Researcher: The target is ferredoxin from Candidatus Collierbacteria, and the binder is a nanobody, numbered sequentially along its chain.

Target sequence: MSDPRLKRKFIVSIDPERCIGCGSCESISELIFKLNEKGVAEVRSQDGDDEDKLLAAQSCPTNAIKVVDLETGEVQWPKVKIQKGGEEGEE

Starting nanobody: QVQLVESGGGLVQPGGSLRLSCAASGSSSSYTVRGWYRQAPGKQRELVAHIFDSGGTDYADSVKGRFTISRDNAKNTVYLQMNSLKPEDTAVYYCNEISYSNSFSYDDDGLLYYSWGQGTQVTVSS

Modeller: Every structure and outcome here is computed, and none is measured.

Researcher: What does F52L/F104L do to the starting design?

Modeller: The predicted effect is neutral, so the start remains the running best. In CDR2, L52 rests against target Q46 instead of R8 and L70. In CDR3, L104 loses the ring's broad packing but keeps its backbone hydrogen bond to target I14, which needs no aromatic side chain.

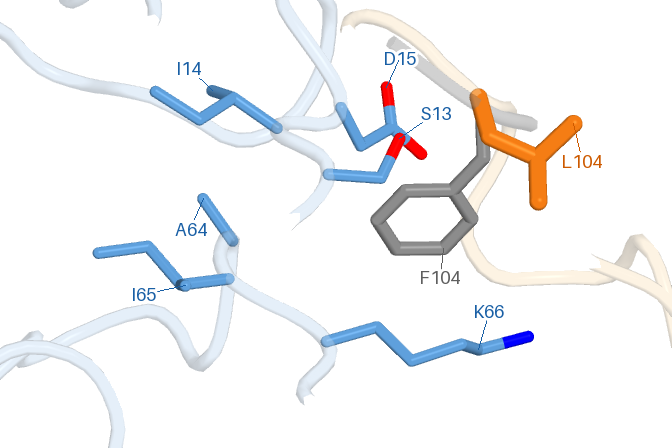
Binder F104L, with the old side chain gray, the new one orange, and target residues including I14 and K66 blue. Each close-up shows one of several predicted models, with close polar atoms joined by dashes; the text counts only contacts that most of the models share.

Researcher: What about I98F/N102Q, both in CDR3?

Modeller: This is a poorer predicted binder. I98 normally packs against target L70, while N102 hydrogen-bonds to target I14 and Q46. Larger side chains may fit badly, but the modelled complex is too uncertain to show how.

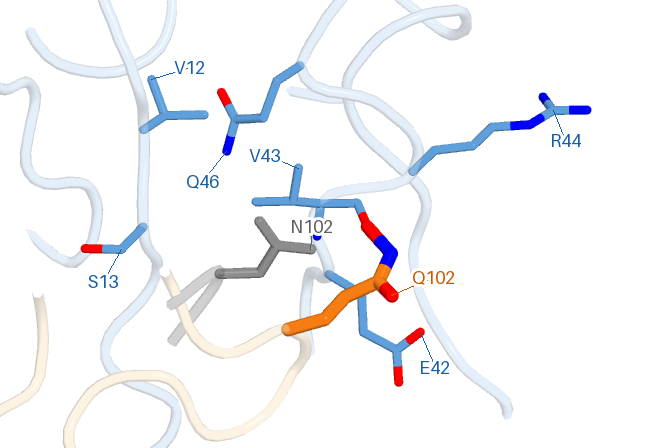
Binder N102Q near target V43 and Q46.

Researcher: And S54A/S103Y?

Modeller: The predicted effect is positive, making this the running best. Alanine gives up serine's hydrogen bond to target D47, while Y103 lies against target P16, which serine only grazed. Aromatic rings pack well against proline, a plausible source of the gain, though neither mutation is tested alone.

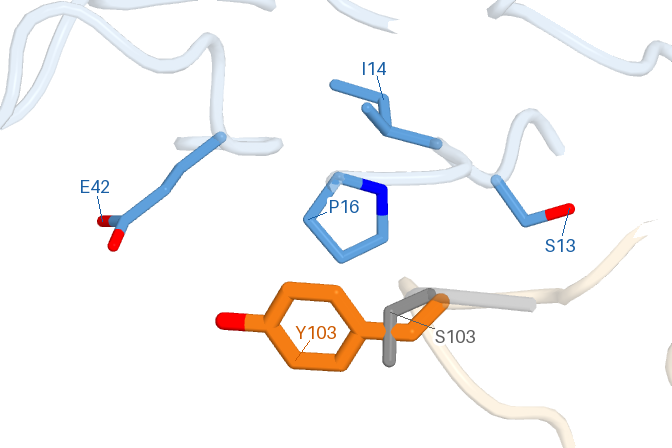
Binder S103Y near target P16 and E42.

Researcher: Building on that, how does S105D/G110D fare?

Modeller: It is predicted to be tolerated, without gain, and is not kept. Position 105 still only brushes target D15, and D110 finds no lasting partner. Neither CDR3 acid adds a firm contact, and binder D109 loses its backbone bond to target K66.

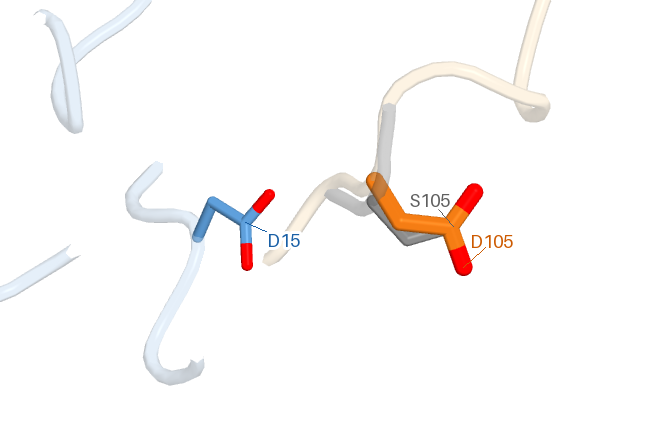
Binder S105D beside target D15.

Researcher: What happens with V33Q/G110W?

Modeller: It is predicted to impair binding severely, and the nanobody cannot be placed reliably. Glutamine puts a polar group where V33, in CDR1, meets the hydrophobic target L70. Tryptophan adds great bulk where glycine skims target K66. Either could be responsible.

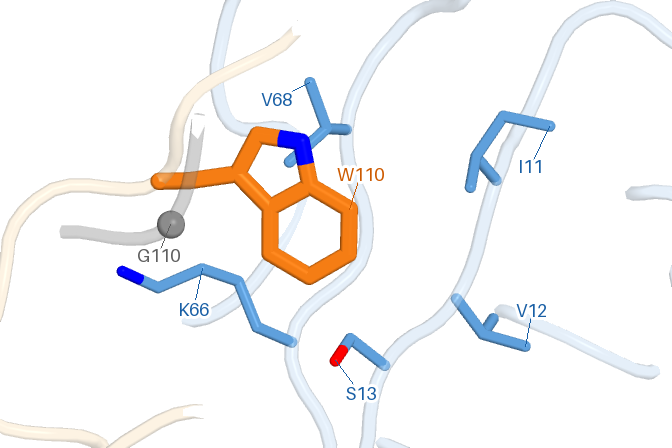
Binder G110W near target I11, K66 and V68.

Researcher: How about N102T/F104P?

Modeller: The predicted effect is negative. Both original residues hydrogen-bond through their backbones to that of target I14, and both bonds disappear. T102 also gives up target V43 and Q46, while P104 packs only against target D15. Proline has no backbone NH and threonine branches close to the backbone, so either may upset the pairing.

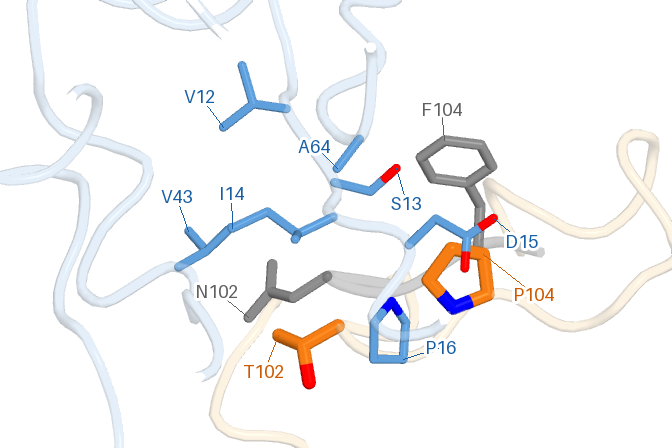
Binder N102T/F104P near target I14, D15 and V43.

Researcher: And F52S/L112V?

Modeller: That gives a much poorer predicted binder, with no dependable docking. In the running best, F52 covers target R8, Q46 and L70, and L112 in CDR3 meets target V68 and L70. Shrinking both probably removes too much packing around the same hydrophobic patch.

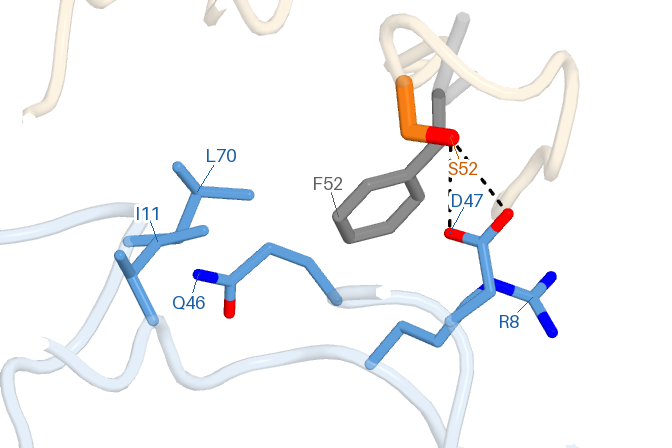
Binder F52S near target R8, Q46 and L70.

Researcher: What does I98Y/D109S do?

Modeller: It is predicted to be highly damaging. Beforehand, I98 touches target L70 and the D109 backbone bonds to target K66; afterwards, the arrangement is unclear. Both aromatic replacements at 98 occur in poorer designs, suggesting limited room, but each comes with another mutation.

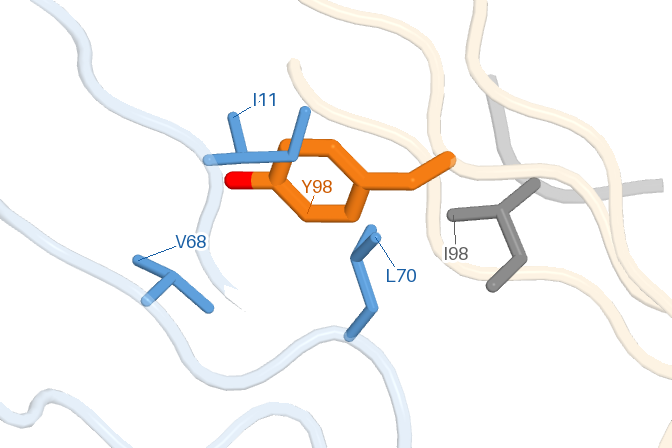
Binder I98Y near target I11, V68 and L70.

Researcher: What about N102D/Y106F?

Modeller: The predicted effect is strongly negative, and the new contacts cannot be trusted. Aspartate puts a charge where N102 packs against target V43 and bonds to Q46. Y106 lies against target R18 and I82 and bonds to the backbone of target Q83; phenylalanine keeps its ring but lacks the hydroxyl. Either change could disrupt hydrogen bonding despite preserving shape.

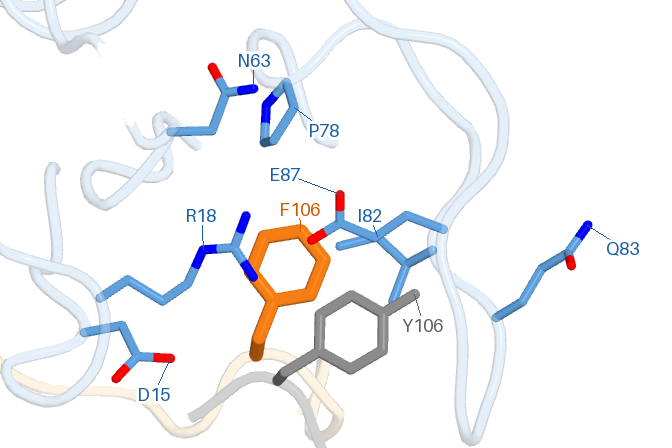
Binder Y106F near target R18, I82 and Q83.

Researcher: How does F104Q/G110A compare?

Modeller: Predicted binding is about the same, so the running best stands. Q104 packs less widely but retains the backbone pairing with target I14 and hydrogen-bonds to target K66. The A110 methyl reaches target V68. These additions may offset the missing ring.

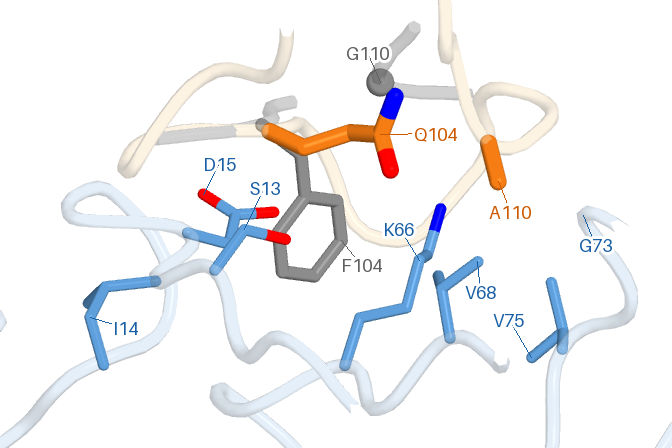
Binder F104Q/G110A near target I14, K66 and V68.

Researcher: And S101V/Y114W, also in CDR3?

Modeller: The pair is predicted to impair binding. V101 gains a backbone bond to target S13, which serine hardly touched. Y114 bonds to the backbone of target L70 and G73, whereas W114 keeps only the L70 bond and packs along target E71 to G73. Binder D109 also loses its bond to target K66. With gains alongside losses, the contacts give no clear explanation.

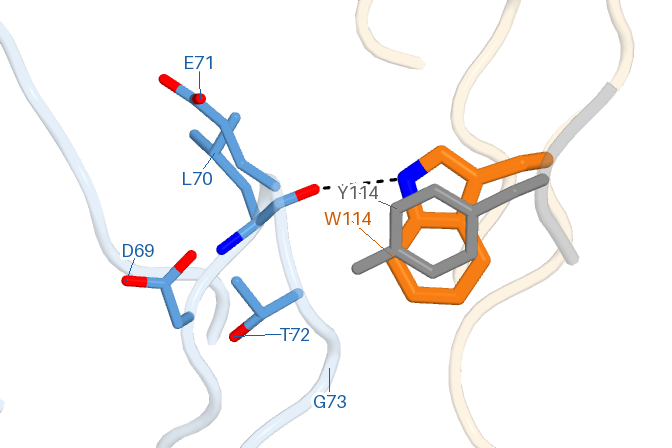
Binder Y114W beside target L70, E71 and G73.

Researcher: What comes of D58E/Y114I?

Modeller: It is a poorer predicted binder. D58, in CDR2, fits against target K7 to K9 and bonds to the R8 backbone; the longer E58 merely grazes target L6. I114 cannot reproduce tyrosine's hydrogen bonds to target L70 and G73. Either loss could matter, and keeping the charge at 58 does not preserve its contacts here.

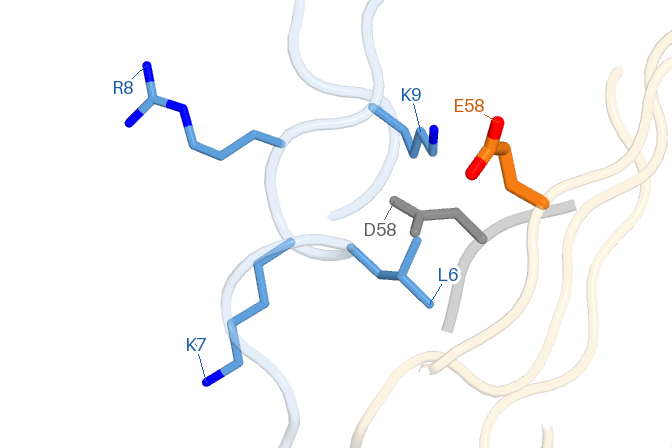
Binder D58E beside target L6 to K9.

Researcher: What about A54S/G56V in CDR2?

Modeller: This is predicted to be advantageous and becomes the running best. Restoring S54 recovers the hydrogen bond to target D47. V56 packs against target R8 and D47, which glycine scarcely reached. Even charged residues offer carbon surfaces for packing, so both mutations may contribute.

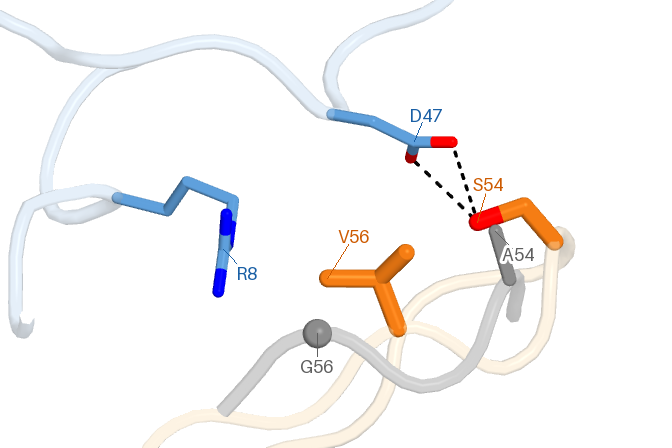
Binder A54S/G56V beside target R8 and D47.

Researcher: From there, what does D107E/L111G do?

Modeller: It is predicted to improve binding and is carried forward. Local contacts do not explain why: neither original CDR3 residue holds the target steadily, nor does G111, and E107 only brushes target Q83. Elsewhere, binder framework residue L47 gains contacts with target K9 and E71, and binder H50 with target L70. The altered loop may let the nanobody settle differently.

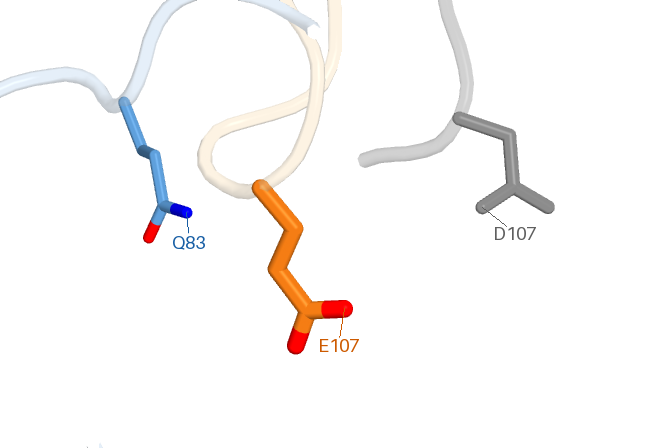
Binder D107E near target Q83, with the old binder laid onto the new pose.

Researcher: And D58N/G110M?

Modeller: The pair is predicted to be tolerated, leaving the running best unchanged. N58 still packs against target R8 but loses the bond to its backbone and the salt bridge to target K9. M110 adds just a glancing contact with target G85.

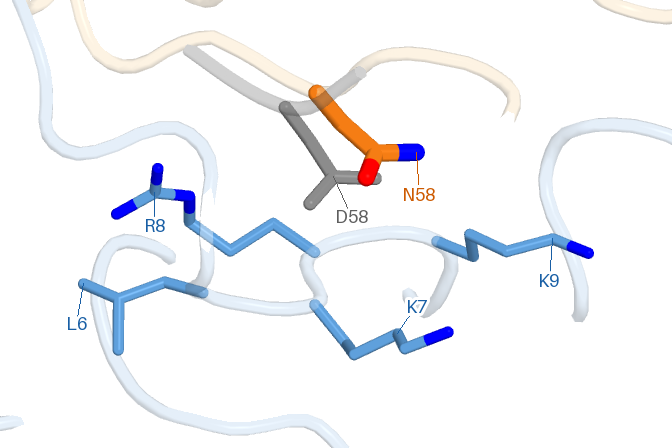
Binder D58N near target K7, R8 and K9.

Researcher: What if the pair is D53S/D58N?

Modeller: Again the predicted effect is neutral, and it is not kept. Position 53 has no stable target contact either way. N58 lacks the salt bridge but packs against target R8 and bonds to its backbone. Both asparagine designs suggest that the charge at 58 is dispensable.

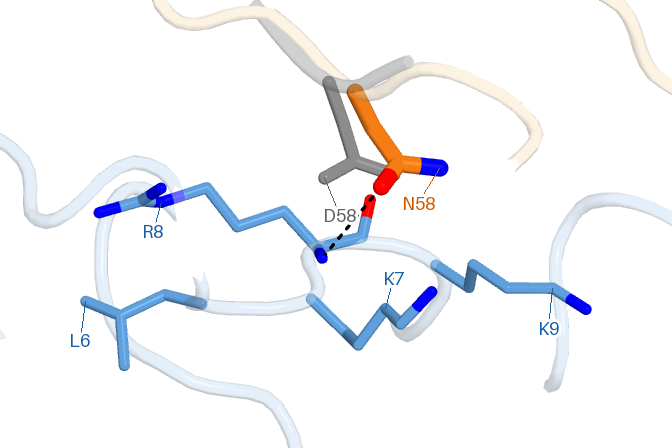
Binder D58N alongside target L6 to K9.

Researcher: How does F104D/D109L fare?

Modeller: It is predicted to be very damaging, and the nanobody shifts on the target. D104 keeps the backbone bond to target I14 and forms a salt bridge with K66, but the ring's packing is gone. L109 loses aspartate's salt bridge to target K66 and its backbone bonds to Q83 and G85. The new charge pair apparently cannot make up for these losses.

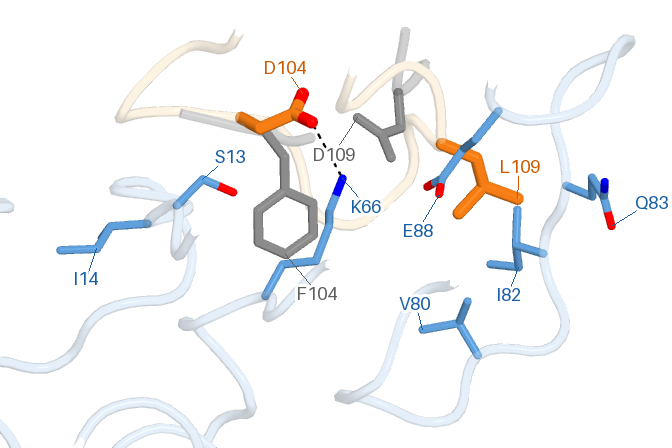
Binder F104D/D109L near target I14, K66, I82 and Q83.

Researcher: Which design is best overall?

Modeller: The one carrying G56V/S103Y/D107E/L111G, with position 54 back to serine. It is a far better predicted binder than the start, and its interface is modelled with confidence.

Final sequence: QVQLVESGGGLVQPGGSLRLSCAASGSSSSYTVRGWYRQAPGKQRELVAHIFDSGVTDYADSVKGRFTISRDNAKNTVYLQMNSLKPEDTAVYYCNEISYSNYFSYEDDGGLYYSWGQGTQVTVSS

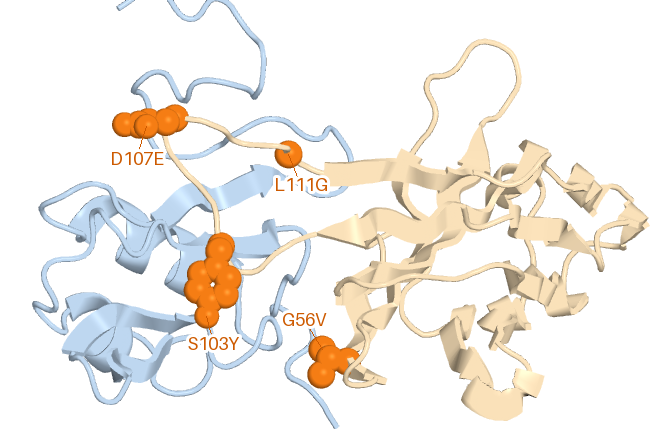
The final complex, with the target pale blue, the binder pale orange, and side chains that differ from the start as orange spheres.

Researcher: What does this target want from a binder?

Modeller: The predictions favor hydrophobic cover over target I11, V68 and L70, supplied by binder V33, F52, I98, Y100 and L112. They also favor backbone pairing with target I14 through binder N102 and F104, with Y103 against target P16. Position 104 accepts leucine or glutamine, whereas every design replacing N102 is poorer.

Around that core, they favor binder S54 and V56 near target D47, aspartate or asparagine at 58 against target R8, hydrogen-bonding tyrosines at 106 and 114, and D109 facing target K66. Binder E107 and G111 are favored together, perhaps for an indirect effect on the loop.

The predictions argue against aromatics at 98, proline or aspartate at 104, and polar or much smaller side chains around target L70. Because the mutations come in pairs, each of these single-position preferences remains an inference.